A nanobody against a Flavobacteriaceae four-helix bundle protein

The starting design is a 119-residue nanobody set against the helices of a four-helix bundle protein from Flavobacteriaceae.

Target, possibly one domain of the protein: MSKLEFIEVFKKRTKKLSIDIILLLNTQKKSPAINVITYQLIKSATSTAANYRASCIARSKKEFYAKMSITAEEADETVFWLEILLDSKLIEEESI

Starting nanobody: QVQLVESGGGLVQAGGTLKLSCAASGSIDSFIYLAWYRQAPGKQRELVASILLGVVIRYADSVKGRFTISKDNAENTLYLRMNSLKPEDTAVYYCKATSASGTERFDYWGQGTQVTVSS

Structure prediction before any mutation:
């Protein structure tokens, strides 16, 4: 896989993750808990995608590492909120 | 209409390995949730392993460290690799996929594949 192919794959994957999170949350009945988690999830997932794209146009190794560090932090936060959804039973796995 | 077809079940001795496959008739990448469930005789269907949004993986405590769930988007297939099999793993294994459209979720189930682990 070429470097350009790898970059495009990851851009698509991070964008797709953001879209799929929106699709999942659109199937949830609203509640104060879901509303808070929805805001946090959409924010962290879209930030992951945006910061990855920024790292791809970094003009130095220092800038690249800074953007990738933010990307990693936002990705981890996205996983955390998804785990909160699953563990709190706000999204039942049997019904997902 | 989406179809899921499981394969790879069979009879295996305790300590053995099996790899289950679940072939999807459409793009597996379109599902927000993919999972393996199992049902032993006289028991309720239970979650074995799941992938949420391609990023959050969960395992039942009874299989953690022995089973691995994965998917292959190019082959449109969900997998369950089962190592160190025990007689208590004997069950019919089912593939589940969930899609979302608008505000609706749609669940699809395979027909199941039998796994029998002899002592």
């Amino acid at each position: 896989m070429s470097k350009l192919e790898f970059i495009e794959v990851f851009k698509k994957r991070t964008k797709k993750l953001s879209i799929d999170i929106i699709l999942l949350l659109n199937t949830q009945k609203k509640s104060p808990a879901i509303n808070v988690i929805t805001y946090q999830l959409i924010k962290s997932a879209t930030s992951t995608a945006a910061n990855y794209r920024a790292s791809c146009i970094a003009r130095s190794k220092k800038e690249f590492y800074a953007k990738m560090s933010i990307t990693a932090e936002e990705a981890d936060e996205t996983v955390f909120w998804l785990e909160i959804l699953l563990d709190s039973k706000l999204i039942e796995e049997e019904s997902i | 209409q989406v179809q899921l077809v499981e394969s790879g079940g069979g009879l295996v001795q305790a300590g053995g390995t099996l790899k289950l496959s679940c072939a999807a008739s459409g793009s597996i990448d379109s599902f927000i949730y993919l999972a393996w469930y199992r049902q032993a005789p006289g028991k309720q269907r239970e979650l074995v392993a799941s992938i949420l949004l391609g990023v959050v993986i969960r395992y039942a405590d009874s299989v953690k460290g022995r089973f691995t769930i994965s998917k292959d988007n190019a082959e449109n297939t969900l997998y369950l690799r089962m190592n160190s099999l025990k007689p208590e793993d004997t069950a019919v294994y089912y593939c589940k996929a969930t899609s979302a459209s608008g505000t609706e979720r749609f669940d699809y189930w395979g027909q199941g594949t039998q796994v029998t682990v002899s002592s």

Nothing here is measured: the structures are computed, and each mutation's effect is judged from how a predictive model rates the interface. Numbering runs sequentially along each chain, without an antibody scheme.

In CDR1, the binder's D29 makes a backbone hydrogen bond to target K16, I32 rests on target D20 and L24, and Y33 meets target I96. In CDR2, L52 and V56 cover target L82 and L86, L53 lies against target D20, I21 and L82, and R58 forms a salt bridge with target D87. In CDR3, T98 touches target I96, A100 touches target L23, and R105 contacts target T27 and I96. Every step mutates the running best, initially this design.

1. What does E104R/R105I do in CDR3, where E104 grazes target T27, and R105 hydrogen-bonds to T27 and lies against it and target I96? The result is a predicted gain, and this becomes the running best. R104 still only grazes T27, while I105 keeps the packing without the hydrogen bond. Binder L47, S50 and R58 pick up target E93, and V56 leaves target L86. A branched hydrocarbon may suit the threonine methyl and isoleucine beside it, though neither mutation is tested alone.

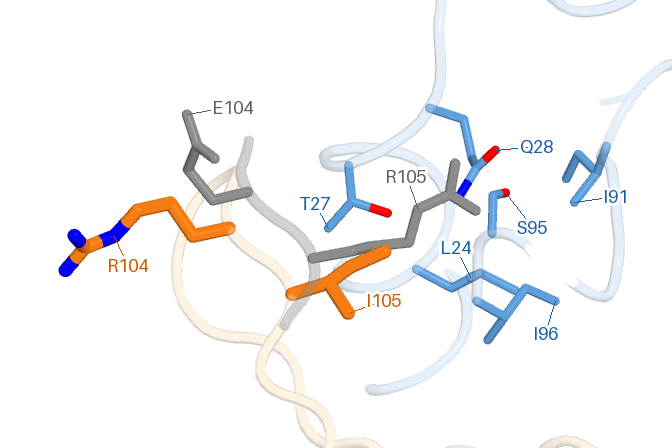
R105I and E104R near target T27, Q28, S95 and I96, with old side chains gray, new ones orange and target residues blue. Only one of the repeated predictions is pictured each time, with dashes for its possible hydrogen bonds; the text goes by what most predictions agree on, which may be fewer bonds.

2. In CDR2, V55 sits on target L17 and V79, while R58 leans on target L86 and forms salt bridges with D87 and E93. How does V55L/R58Y fare? It is predicted to bind far worse, and the model cannot place it reliably. Tyrosine lacks the positive charge that complements those acids, a plausible cause, although leucine may also crowd its site.

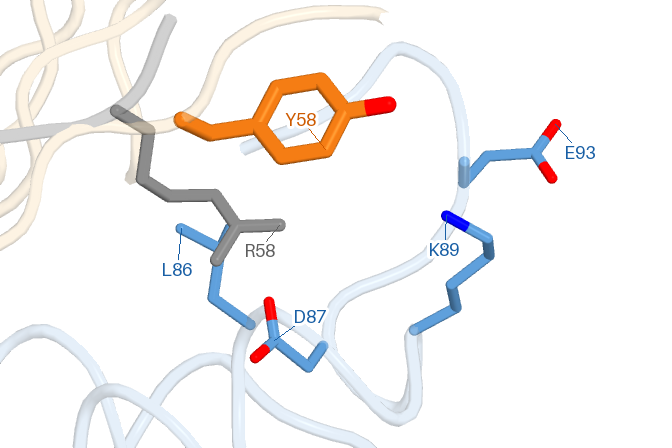
R58Y beside target L86, D87, K89 and E93.

3. V56 in CDR2 contacts target L82 and E83, and T98 in CDR3 touches target I96 and hydrogen-bonds to its backbone. What follows from V56N/T98D? Predicted binding is sharply reduced, with no dependable pose. Asparagine brings a polar amide to a leucine surface, and aspartate brings negative charge toward an acidic stretch of the target. Either could be costly.

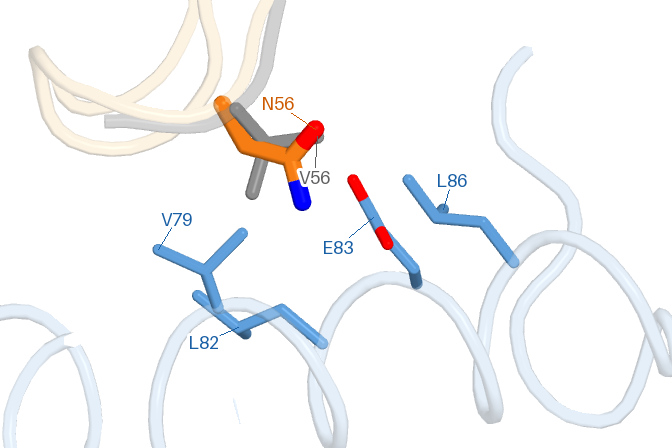
V56N laid onto the earlier pose, near target V79, L82, E83 and L86.

4. What happens with L52W/T103Q, given that L52 in CDR2 rests on target L24 and L86, and T103 in CDR3 just brushes target N26 and T27? Predicted binding is essentially unchanged, so the running best stays. W52 keeps the leucine contacts, reaches target I91, E92, E93 and I96, and hydrogen-bonds to E93. Q103 settles against target N26. However, R58 loses its salt bridge to E93 and T98 its hydrogen bond to target I96. There seems to be room for a large ring, but the added contacts may merely offset those lost.

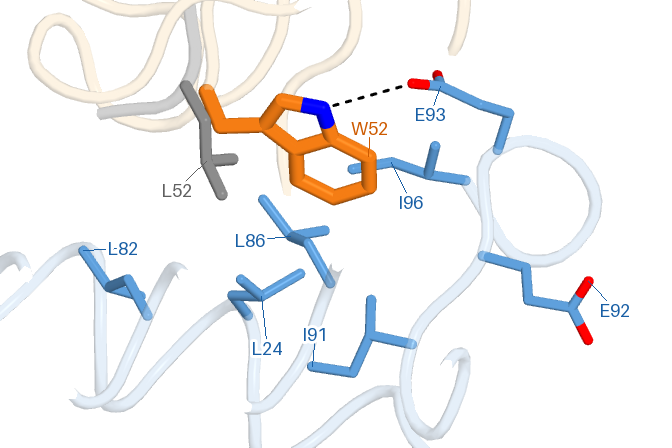
L52W among target L24, L82, L86, I91, E92, E93 and I96.

5. R58T/T103L replaces the arginine paired with target D87 and E93, and the threonine at the edge of target N26 and T27. Where does that leave the design? It suffers a large predicted loss, and no trustworthy pose emerges. Short, neutral threonine cannot form salt bridges, which makes it the likelier cause, though leucine may contribute.

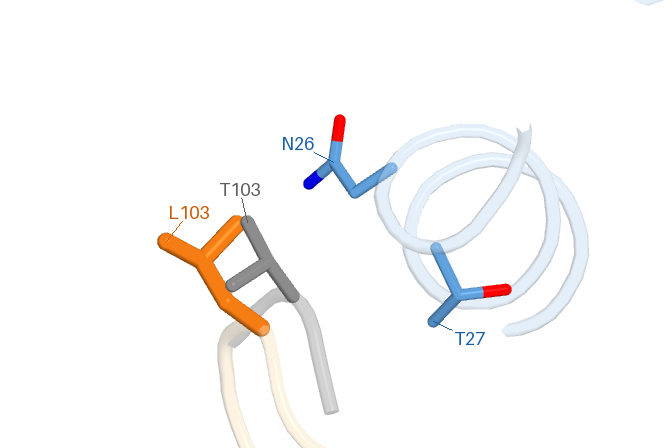
T103L laid onto the earlier pose, beside target N26 and T27.

6. Y33 in CDR1 hydrogen-bonds to target E93 and lies against it and I96, while binder K96 in CDR3 hydrogen-bonds to the backbone of target I96. How does Y33F/K96F compare? It is predicted to bind much worse, and its placement is uncertain. Phenylalanine has neither the tyrosine hydroxyl nor the lysine amine, so the loss probably reflects a need for donors near these target oxygens.

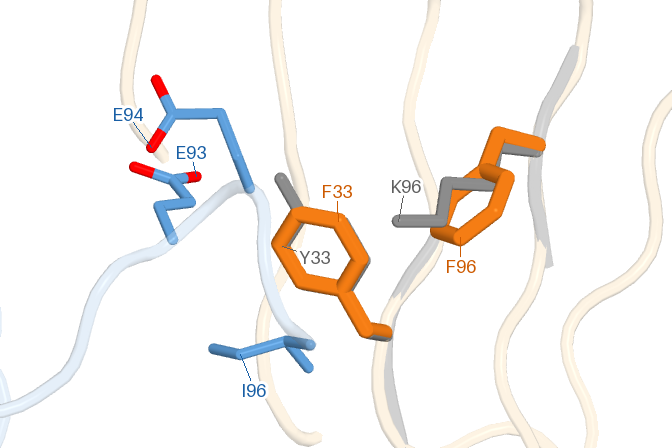
Y33F and K96F laid onto the earlier pose, near target E93, E94 and I96.

7. What is the effect of L52F/L53Y in CDR2, where L52 covers target L24 and L86, and L53 nestles against target D20, I21 and L82? Predicted binding is greatly reduced, and the model settles on no convincing pose. Since position 52 accepts tryptophan in step 4, suspicion falls on Y53, whose rigid ring may not fit between the helices.

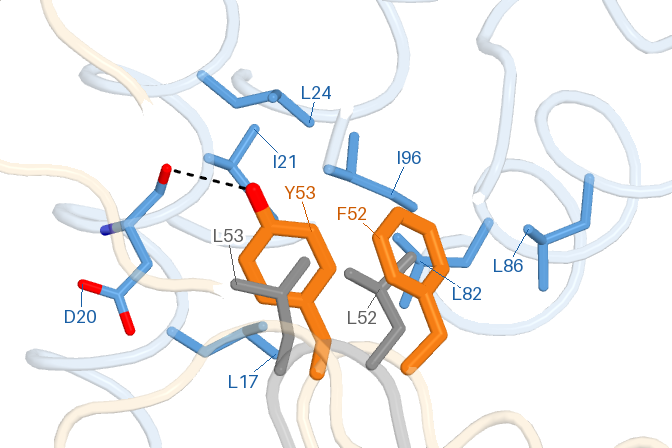
L53Y and L52F near target L17, D20, I21, L24, L82 and L86.

8. I32 in CDR1 lies on target D20 and L24, next to the patch of D20, I21 and L82 under binder L53. What does I32H/L53N bring? A large predicted loss follows, without a reliable pose. Both replacements are more polar and probably cover this largely hydrophobic surface poorly.

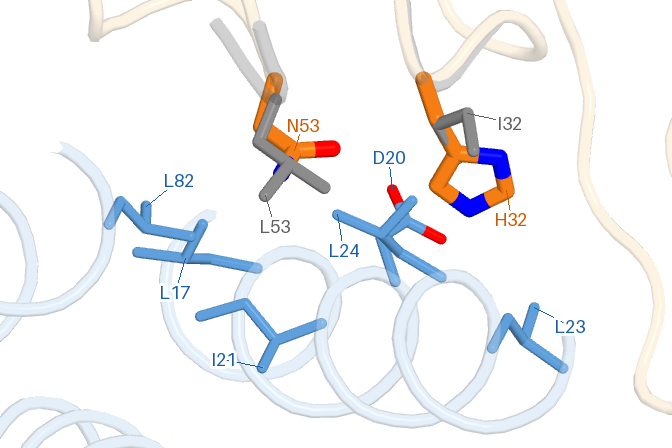
L53N and I32H laid onto the earlier pose, near target D20, I21, L24 and L82.

9. Y33 and CDR2's S50 both hydrogen-bond to target E93, and Y33 also packs against it and target I96. How does Y33Q/S50G turn out? It is predicted to bind worse. Q33 keeps the I96 contact and bonds to the backbone of E93, while G50 has no lasting contact. Binder L47 gains target E94, and T98 loses its hydrogen bond to target I96. These hydroxyls seem to hold the glutamate better than a backbone bond can.

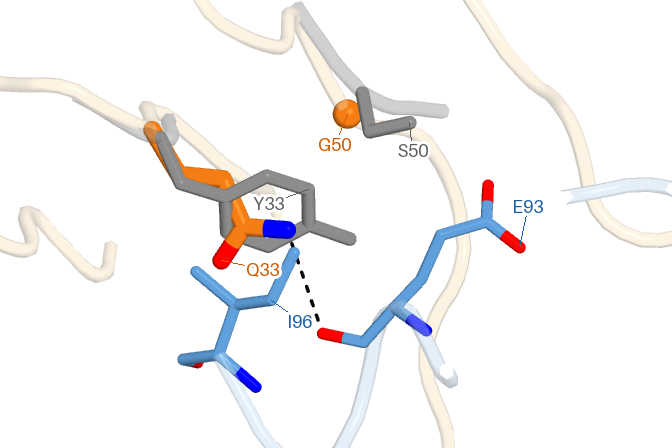
Y33Q and S50G beside target E93 and I96.

10. What comes of L53W/A100L, with L53 on target D20, I21 and L82, and CDR3's A100 on target L23? Predicted binding is heavily reduced, and the nanobody takes a different pose. W53 now meets target T14, L17, T48 and T78, while L100 only skims the area L53 had occupied. The original arrangement apparently cannot accommodate one or both larger side chains.

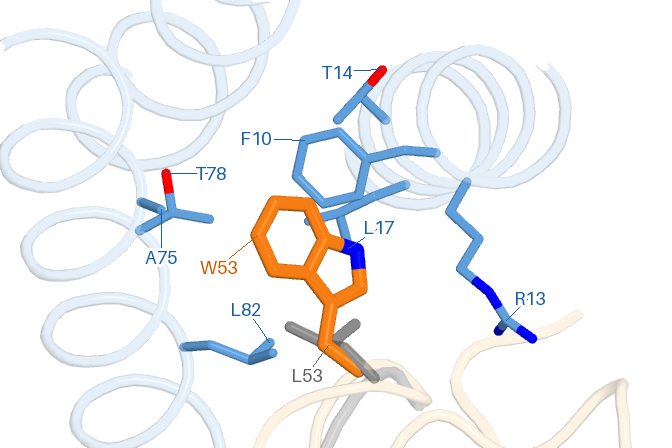
L53W with the old binder laid onto the variant's pose, near target F10, R13, T14, L17 and T78.

11. R58 spans target L86, D87 and E93, and I105 rests on target T27 and I96. What does R58T/I105N do? It is predicted to bind far worse. N105 keeps the packing and adds hydrogen bonds to target T27 and the S95 backbone, but T58 hardly reaches L86 and makes no salt bridge. Binder Y33 also lets go of target E93, and I32 of target D20. With steps 2 and 5, this points to the arginine as important, and the new hydrogen bonds evidently do not compensate.

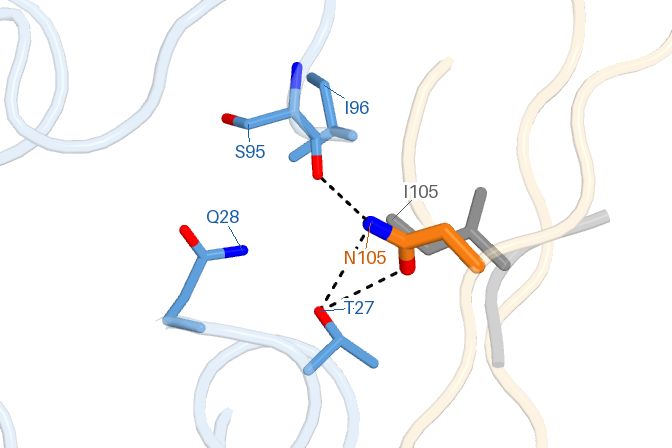
I105N near target T27, Q28, S95 and I96.

12. How does the design respond to I32L/L53Q, at the residues that together cover target D20, I21, L24 and L82? The predicted loss is large, and no pose is well supported. Leucine preserves the hydrophobicity at 32, so glutamine's amide at 53 is the stronger suspect, although altered branching could matter too.

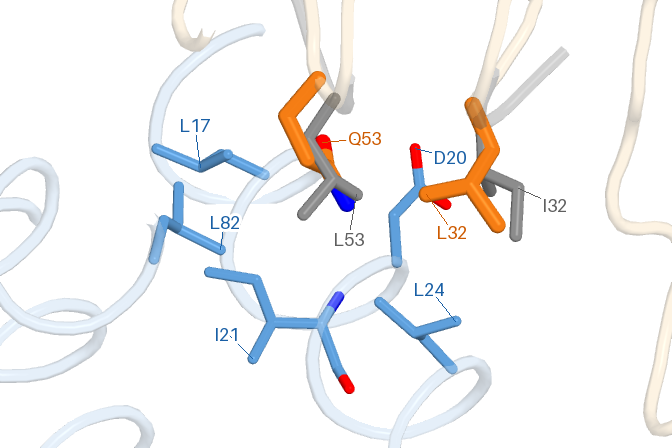
L53Q and I32L near target L17, D20, I21, L24 and L82.

13. In CDR3, binder K96 bonds to the backbone of target I96, and G102 lightly touches target L23, N26 and T27. What about K96S/G102E? Predicted binding is much reduced, with no secure placement. Serine is probably too short to replace lysine's bond, and glutamate may restrict the loop. The pair also adds net negative charge against an acidic face.

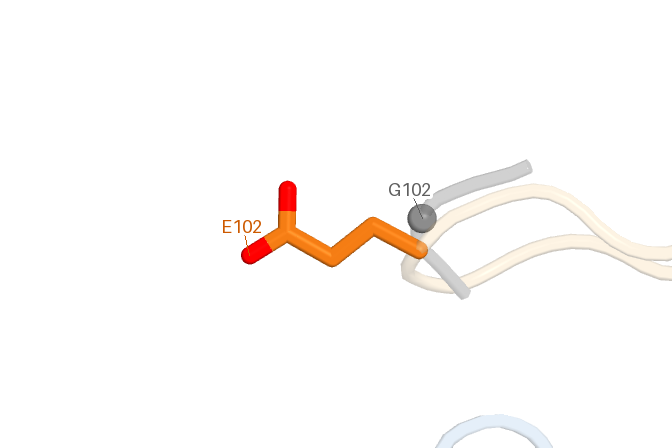
G102E, with no target residue close enough to be drawn.

14. D29 makes a backbone hydrogen bond to target K16, and I32 contacts target D20 and L24. What results from D29L/I32E in CDR1? The design is predicted to bind far worse and has no credible pose. E32 would put a carboxylate beside target D20, where repulsion is likely, and L29 removes a negative charge near target K16.

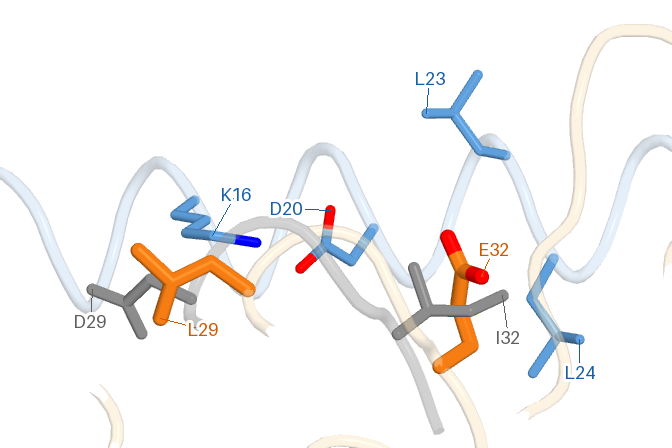
I32E and D29L near target K16, D20, L23 and L24.

15. What does L53K/A100I change, when L53 sits against target D20, I21 and L82 and A100 against target L23? It brings a steep predicted loss, and the model cannot position the nanobody with confidence. Lysine might pair with D20, but would probably bury its charge beside I21 and L82. Isoleucine may also be too bulky at 100.

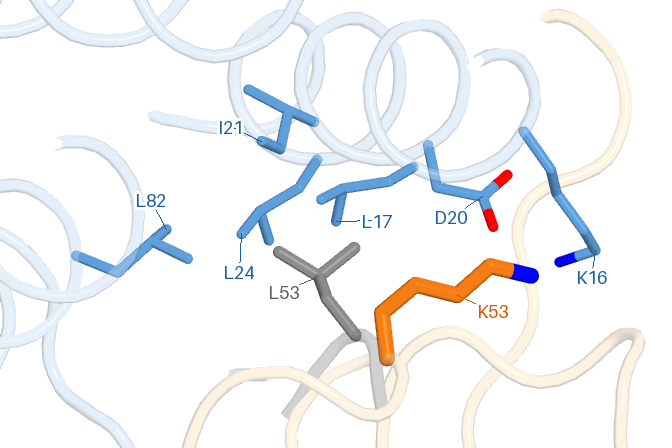
L53K laid onto the earlier pose, near target L17, D20, I21, L24 and L82.

16. I32 touches target D20 and L24, while T103 skirts target N26 and T27. How does I32V/T103G fare? Predicted binding is improved, and this becomes the running best. V32 keeps D20 but leaves L24, G103 remains marginal, and T98 loses its hydrogen bond to target I96. The contacts do not explain the gain, and it cannot be assigned to either mutation alone.

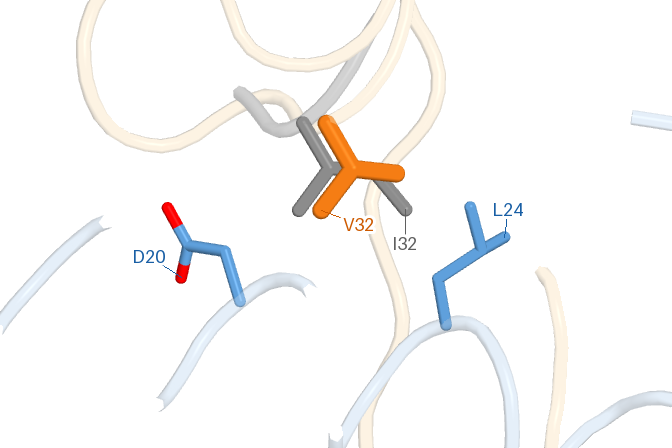
I32V beside target D20 and L24.

The best design overall carries I32V/T103G/E104R/R105I, from steps 1 and 16. It has a confidently modelled interface and is predicted to bind far better than the starting design.

Final nanobody: QVQLVESGGGLVQAGGTLKLSCAASGSIDSFVYLAWYRQAPGKQRELVASILLGVVIRYADSVKGRFTISKDNAENTLYLRMNSLKPEDTAVYYCKATSASGGRIFDYWGQGTQVTVSS

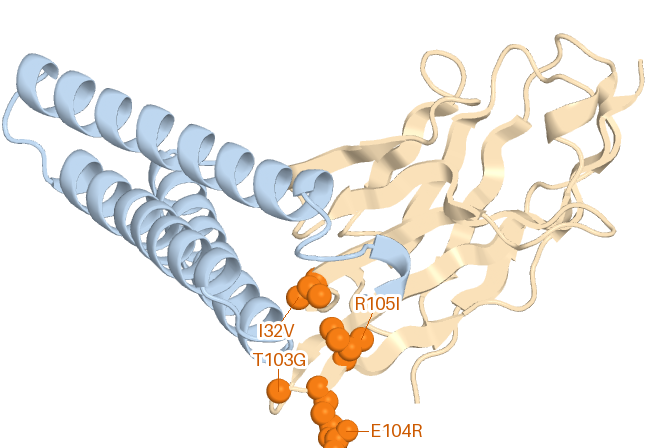
The whole final complex, with the target pale blue, the binder pale orange and side chains that differ from the start as orange spheres.

What this target wants must be inferred from paired mutations. On the helical face formed by target L17, I21, V79, L82 and L86, the predictions favor aliphatic binder residues: L52, L53, V55 and V56. Position 52 tolerates tryptophan, whereas every aromatic, polar or charged replacement at 53 accompanies a large predicted loss. Around target D87, E93 and the I96 backbone, they favor positive charge and hydrogen-bond donors: binder R58, Y33, S50 and K96. They also favor compact side chains, with V32 against target D20, A100 against target L23 and glycine at 102 and 103, and hydrophobic I105 on target T27. They disfavor stripping those donors, enlarging 53 or 100, and adding acids at binder positions 32, 98 or 102.